Side-chain replacements in an antibody Fv against a HIRAN domain-containing protein

A loop phenylalanine, contacted by both antibody chains, was the most distinctive residue of this site on the HIRAN domain-containing protein of Methanobrevibacter smithii.

Target sequence: MTIVGTSFQKQVQFKEGMKLKLVKEPDNSYDKDAIVVYVGSDKVGYVANSSKTNFSKSSMASELKNLPKISYAWYLTDYFDYHIAKLKWE

Starting Fv: VH: QVQLVQSGAEVKKPGASVKVSCKASGYTFTDLPIHWVRQAPGQGLEWMGRIFAYGGVTKYAPRLQDRVTMTRDTSTSTVYMELSSLRSEDTAVYYCARIGDTGEAGLLYWGQGTTVTVSS VL: DVVMTQSPLSLPVTLGQPASISCKSSQSLQFSNFVNALNWFQQRPGQSPRRLIYEASNRDSGVPDRFSGSGSGTDFTLKISRVEAEDVGVYYCMQVWKMPGTFGQGTRLEIK

Co-folded model of the target and the binder:
């Protein structure tokens, strides 16, 4: 998955293996499929939900509807303009 | 249709600064970053940096980070690249560029280029 | 920084014959099992660069099928199956894995 919106949030230096908390935000006024990304208690961004902002080999928020309300991911790498994380269930 | 239209040619003296503009159209300006790449006469391409239009967050090439500043104006969908303390080696064509539409890394859309000449 | 090395730097080719350009990186450009972070560009005289290939092997829309890209890891190749007069220009590879993005030195293709 691709993390977006990081420029609005608390700036965190992402490192490979950093644990991320994913929280569904169904009441989001811009996107009902929104998934917020946290590092500890700090909001650091969202899971991308647009083909323009999402790395083509990663899942968008709308493709992750089966995740529980709270789930976890691990930071993989920066990739050009993209911030990439992976889900542990595979 | 995505277009990147740059400001006109500049002639500067050593020690001055130059500010080149890049006006974006054909997409939502705040969704995607703009990169800057330059090319000295008869030379190859050098990446200078990138700015996210949303929030204005930047990353610069280490060799230029002390002299380059990138800004944007969301009301005009325009990015600016300013290079200070100009030297003759900064004589180049300066390009703005943007990633493609299908979520791949790389630079698909390019401005027409802006020639900056630094001469004493 | 990742160093990109192209060869040859000058490539005279007879019309209708194949051309091959090598690009080598100082470190692997393989991001995940199926993605190599390499672009190929063509720059015609007096023009902006034009992307031909992304992810080492995918042609962009409108790029003739005589252009193909291959390779993985550190070794990449751009091939033109039959060179045409309009192919004259300089060809660059660019790694897009790590910031700062870096380019090869360029390969000047000429018709001899």
């Amino acid at each position: 998955m691709t993390i977006v919106g990081t420029s609005f949030q608390k700036q965190v230096q992402f490192k490979e293996g950093m644990k991320l908390k994913l929280v569904k935000e169904p009441d989001n006024s811009y996107d009902k499929d929104a998934i917020v990304v946290y590092v500890g208690s700090d909001k650091v961004g969202y899971v991308a939900n647009s083909s323009k902002t999402n790395f083509s080999k990663s899942s968008m928020a709308s493709e992750l509807k089966n995740l529980p309300k709270i789930s976890y991911a691990w930071y993989l790498t920066d990739y050009f303009d993209y911030h990439i994380a992976k889900l542990k269930w595979e | 249709q995505v277009q990147l239209v740059q400001s006109g040619a500049e002639v500067k003296k050593p020690g001055a600064s130059v500010k080149v503009s890049c006006k974006a159209s054909g997409y939502t300006f705040t969704d995607l970053p703009i990169h800057w790449v330059r090319q000295a006469p008869g030379q190859g391409l050098e990446w200078m940096g990138r700015i996210f239009a949303y929030g204005g967050v930047t990353k610069y090439a280490p060799r230029l980070q002390d002299r380059v500043t990138m800004t944007r104006d969301t009301s005009t969908s325009t990015v600016y690249m300013e290079l200070s303390s100009l030297r003759s080696e900064d004589t180049a064509v300066y390009y703005c560029a943007r990633i493609g539409d299908t979520g791949e890394a790389g630079l698909l859309y390019w401005g027409q280029g802006t020639t900056v000449t630094v001469s004493s | 920084d990742v160093v990109m090395t192209q060869s040859p730097l000058s490539l005279p080719v007879t019309l209708g014959q194949p051309a091959s350009i090598s690009c080598k990186s100082s470190q692997s450009l393989q991001f995940s099992n199926f993605v190599n972070a390499l672009n190929w560009f063509q720059q015609r005289p007096g023009q902006s660069p034009r992307r031909l290939i992304y992810e080492a092997s995918n042609r962009d829309s409108g790029v003739p099928d005589r252009f193909s890209g291959s390779g993985s890891g550190t070794d990449f190749t751009l091939k033109i199956s039959r060179v045409e007069a309009e192919d004259v220009g300089v060809y660059y590879c660019m790694q897009v894995w790590k910031m700062p993005g870096t380019f090869g030195q360029g390969t000047r293709l000429e018709i001899k």

Binder residues carry H: (heavy chain) or L: (light chain), target residues have no prefix, and numbering is sequential along each chain. All structures and outcomes were computed, with each verdict resting on how a predicted interface scored and none on an experiment.

At the start, that phenylalanine, F80, lay against H:H35, H:I99, H:A105, H:L107, L:V96 and L:M99. Beside it, Y79 mainly faced the light chain, while D81 formed a salt bridge with H:R50 and a hydrogen bond with H:H35. Each mutant was made from and compared with the template, meaning the best design so far.

1. L:V96M in CDR-L3 was predicted to be deleterious. The valine had packed against F80, and the mutant could not be placed reliably on the target. A longer side chain may have fitted poorly, but there were no dependable contacts to show this.

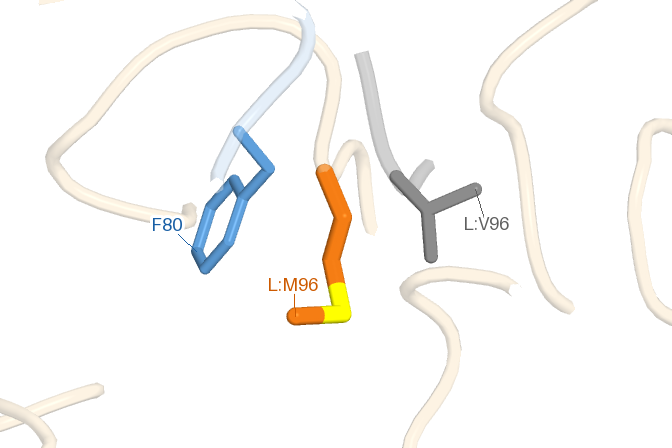
L:V96M beside F80, with the old side chain in gray, the new one in orange and the target in blue. Only one of the repeated predictions is pictured each time, with dashes for its possible hydrogen bonds; a bond that most other predictions lack is treated as absent in the text.

2. H:Y54M in CDR-H2 was predicted to be neutral and was not kept. Methionine, like tyrosine, rested against F8 and hydrogen-bonded to S7 through its backbone, suggesting that the aromatic ring offered nothing special.

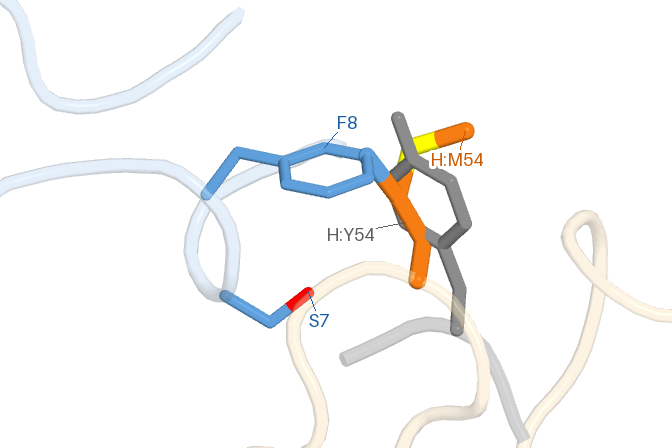
H:Y54M with target residues S7 and F8.

3. H:I99R in CDR-H3 was superior by the score and became the template. Isoleucine had touched F80, whereas arginine lay against D81 and Y82, formed a salt bridge with D81, and hydrogen-bonded to Y82 and the T53 backbone. The backbones of H:G103 and H:E104 also gained bonds to Y82, while H:Y54 lost its bond to S7. A long, positive donor probably suited this acidic, polar patch better than a hydrocarbon.

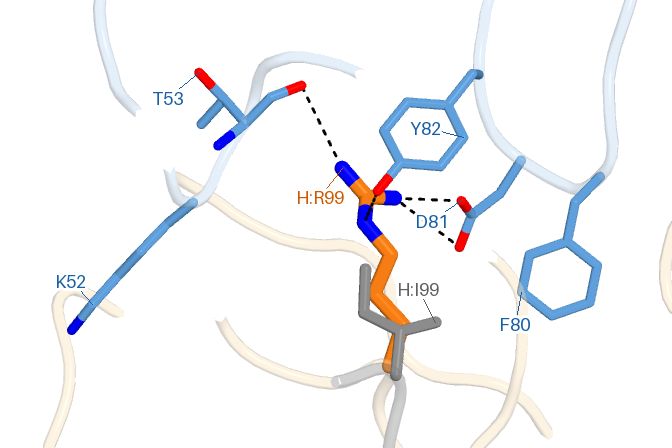
H:I99R among target residues K52, T53, F80, D81 and Y82.

4. L:W97L in CDR-L3 was predicted to be harmless, and the template stayed unchanged. Leucine preserved both the packing against Y79 and the main-chain hydrogen bond with F80, so neither appeared to require the large indole ring.

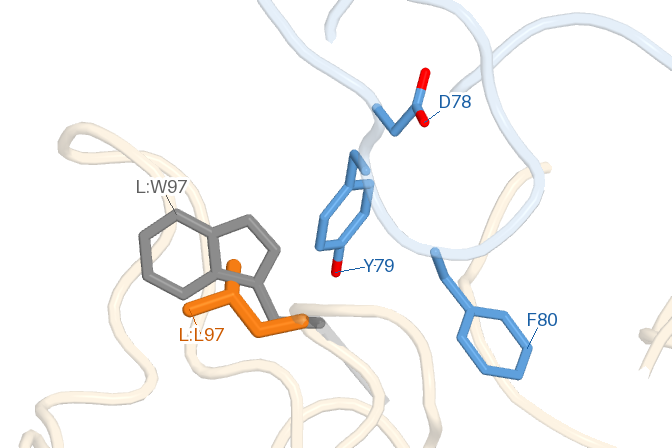
L:W97L with target residues D78, Y79 and F80.

5. L:V96I scored about level with the template and was set aside. Isoleucine met F80 as valine had, while neighbouring L:W97 lost its backbone bond with F80 and gained contact with T77. Given the methionine result, the position seemed to prefer a beta-branched shape.

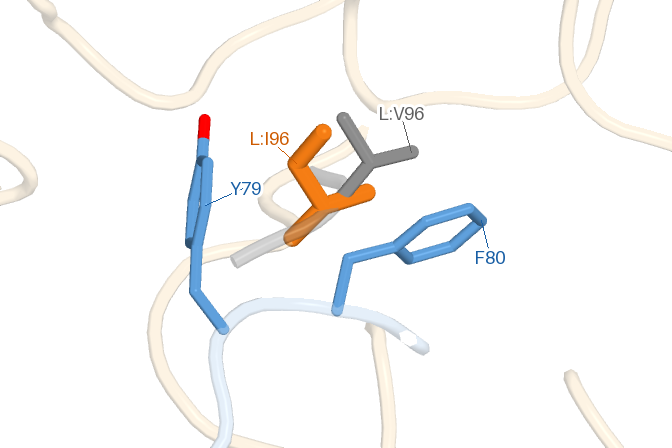
L:V96I beside target residues Y79 and F80.

6. H:Y54G was predicted to be beneficial and was carried forward. Tyrosine had leaned on G5 and F8; glycine only grazed S7 and F8, and H:F52 came to rest against S7. Removing the side chain may have let CDR-H2 settle more comfortably against this helical stretch.

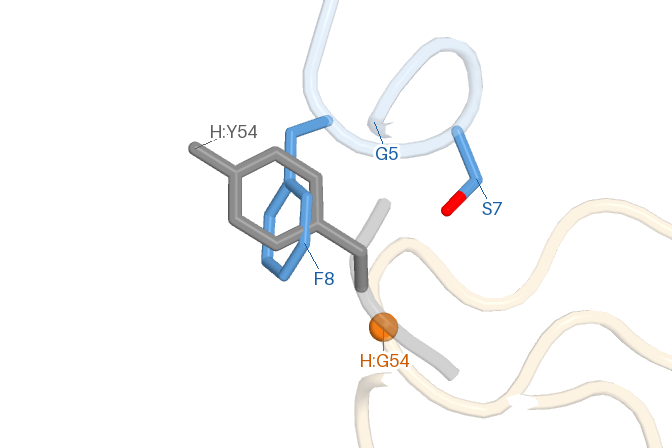
H:Y54G with target residues G5, S7 and F8.

7. H:G54F was predicted to destabilize the complex greatly. Phenylalanine restored the packing against F8 that glycine lacked, while the salt bridge between H:D101 and K52 disappeared. Together with tyrosine and methionine, it suggested that bulk here cost more than contact with F8 returned.

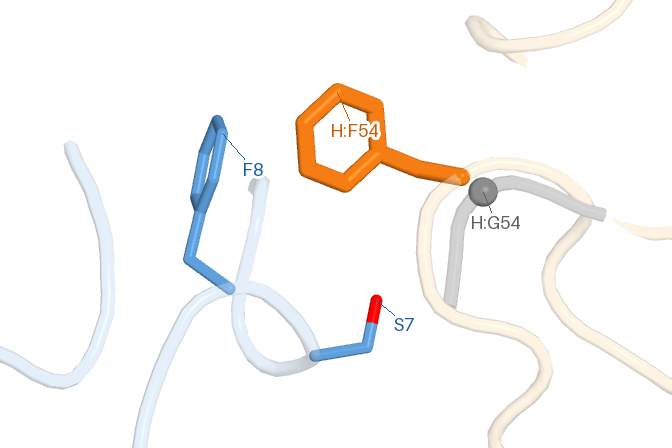
H:G54F beside target residues S7 and F8.

8. L:E55L in CDR-L2 was far inferior by the score. Glutamate had only brushed F55 and S56, and leucine made similarly faint contact with Y79. The H:D101 salt bridge to K52 was again lost, but the direct contacts did not explain so large a penalty.

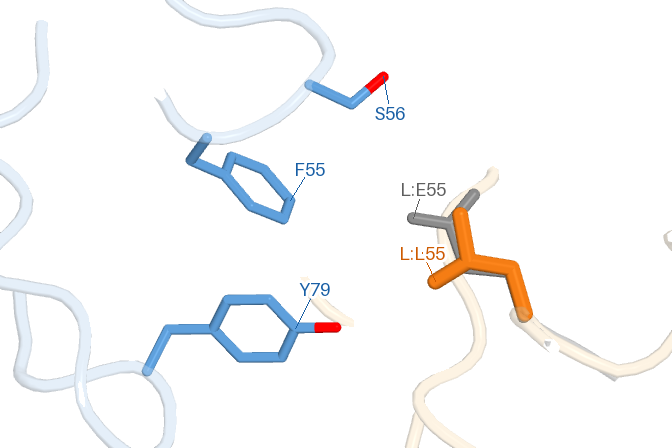
L:E55L with target residues F55, S56 and Y79.

9. H:E104Q in CDR-H3 was predicted to be helpful and entered the template. Glutamine kept the backbone hydrogen bond to Y82 and added a bond to S56, perhaps because an amide can donate as well as accept. The gain came despite losing H:F52 contact with D81 and the H:D101 salt bridge to K52, so that bridge alone was unlikely to explain the two preceding results.

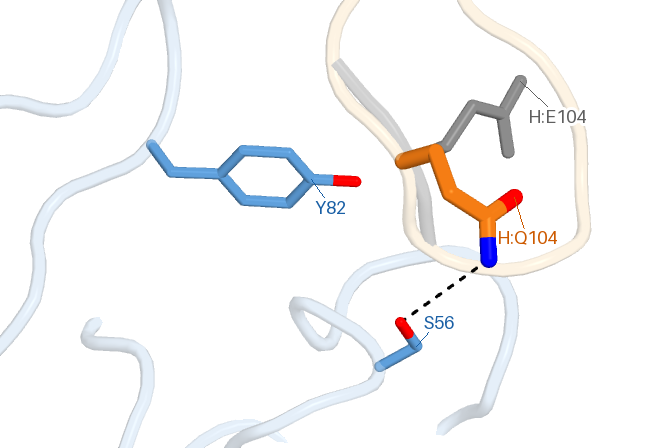
H:E104Q with target residues S56 and Y82.

10. H:A105N in CDR-H3 was neutral in the prediction and was not adopted. Alanine had packed against Y79 and F80; asparagine lay against F80 and Y82 and hydrogen-bonded to the backbones of Y79 and D81. The cost of burying an amide, or packing lost elsewhere, including H:L32 on T53, may have cancelled the new bonds.

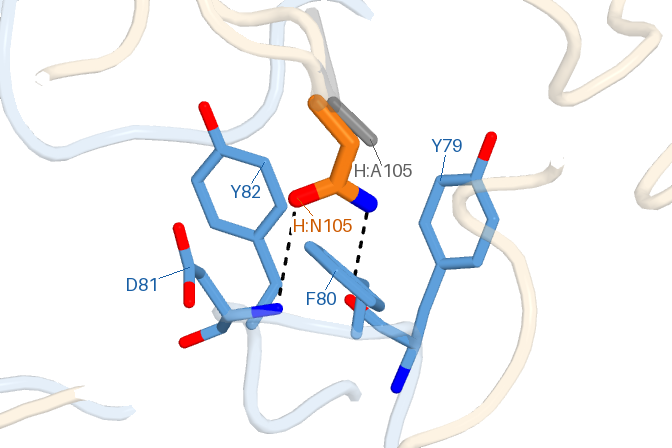
H:A105N among target residues Y79, F80, D81 and Y82.

11. L:F34L in CDR-L1 made the Fv more likely to bind, by the model, and was retained. Phenylalanine had found no consistent partner on the target, whereas leucine packed against K57, and adjacent L:V35 gained contact with Y79. The smaller side chain plausibly fitted better along the aliphatic part of the lysine.

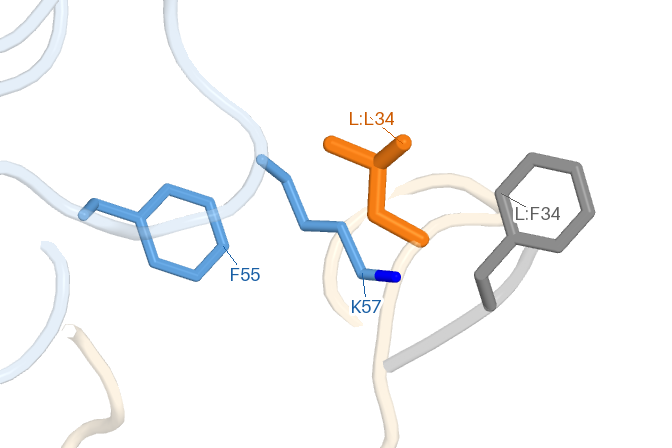
L:F34L beside target residues F55 and K57.

12. H:R99G was predicted to be strongly deleterious. Glycine scarcely reached D81, giving up the salt bridge, the hydrogen bond to the D81 backbone and the packing against Y82. As with isoleucine, the comparison pointed to the value of arginine's reach and charge.

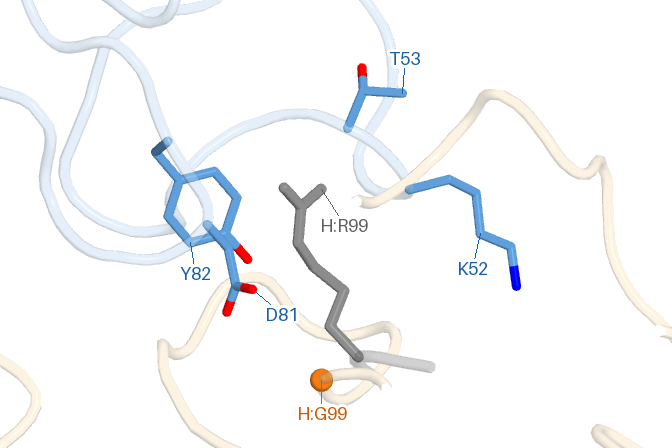
H:R99G with target residues K52, T53, D81 and Y82.

13. H:G55S in CDR-H2 left the Fv much less likely to bind, by the model. The glycine backbone had hydrogen-bonded to S7, but serine merely packed against it. The bond may have depended on a loop conformation that glycine adopts more easily.

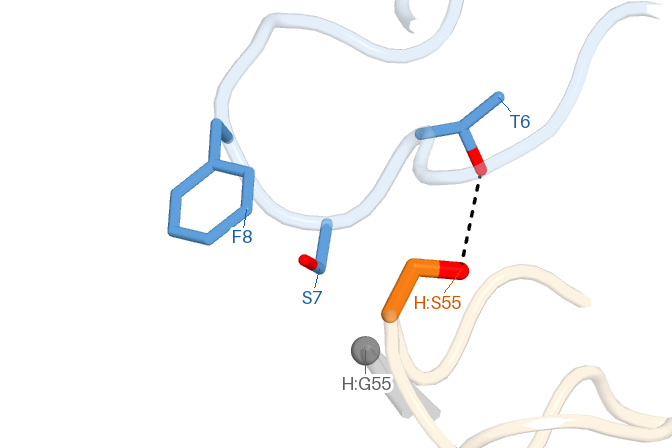
H:G55S with target residues T6, S7 and F8.

14. H:G103T in CDR-H3 was predicted to be very harmful. Threonine packed against S56 and kept a backbone bond to it, but lost the pairing of main chain with main chain that glycine had made. The bonds from H:Q104 to S56 and from H:R99 to the D81 backbone also disappeared, suggesting that the added side chain displaced the loop.

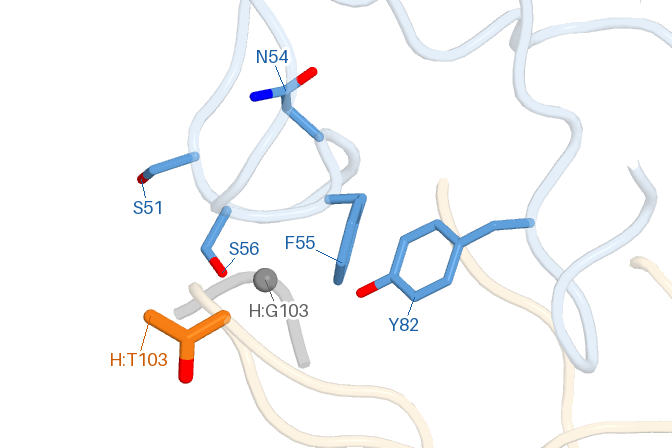
H:G103T among target residues S51, N54, F55, S56 and Y82.

15. H:G103M was markedly inferior by the score. Where glycine had hydrogen-bonded closely with S56, the mutant gave no trustworthy bound arrangement. Lack of room would fit both this result and that of threonine, though it remained an inference.

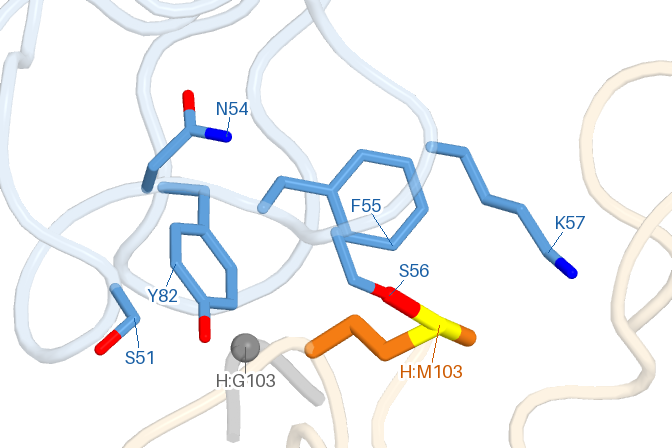
H:G103M among target residues S51, N54, F55, S56, K57 and Y82.

The best design overall was mutant 11, carrying H:Y54G + H:I99R + H:E104Q + L:F34L. It was far superior to the start by the score, and its interface was predicted with confidence.

Final Fv: VH: QVQLVQSGAEVKKPGASVKVSCKASGYTFTDLPIHWVRQAPGQGLEWMGRIFAGGGVTKYAPRLQDRVTMTRDTSTSTVYMELSSLRSEDTAVYYCARRGDTGQAGLLYWGQGTTVTVSS VL: DVVMTQSPLSLPVTLGQPASISCKSSQSLQFSNLVNALNWFQQRPGQSPRRLIYEASNRDSGVPDRFSGSGSGTDFTLKISRVEAEDVGVYYCMQVWKMPGTFGQGTRLEIK

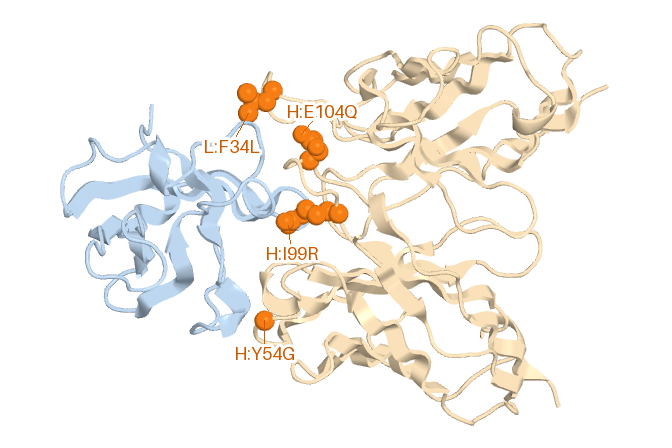
The whole final complex, with the target in pale blue, the binder in pale orange and the side chains that differ from the start as orange spheres.

The predictions favored a largely hydrophobic surface around Y79 and F80, supplied by L:F31, L:V35, L:A37, L:V96, L:W97, L:M99 and H:A105. Isoleucine was tolerated at L:96, leucine at L:97 and asparagine at H:105. Around this core they favored arginine at H:99 to pair with D81, glutamine at H:104 to bond with S56, and leucine at L:34 against K57. Glycine was preferred at H:54 and H:55, near S7 and F8, and at H:103, against the S56 backbone. The choices to avoid were bulk at H:54, side chains at H:55 or H:103, removal of the H:99 arginine, methionine at L:96 and leucine in place of L:E55.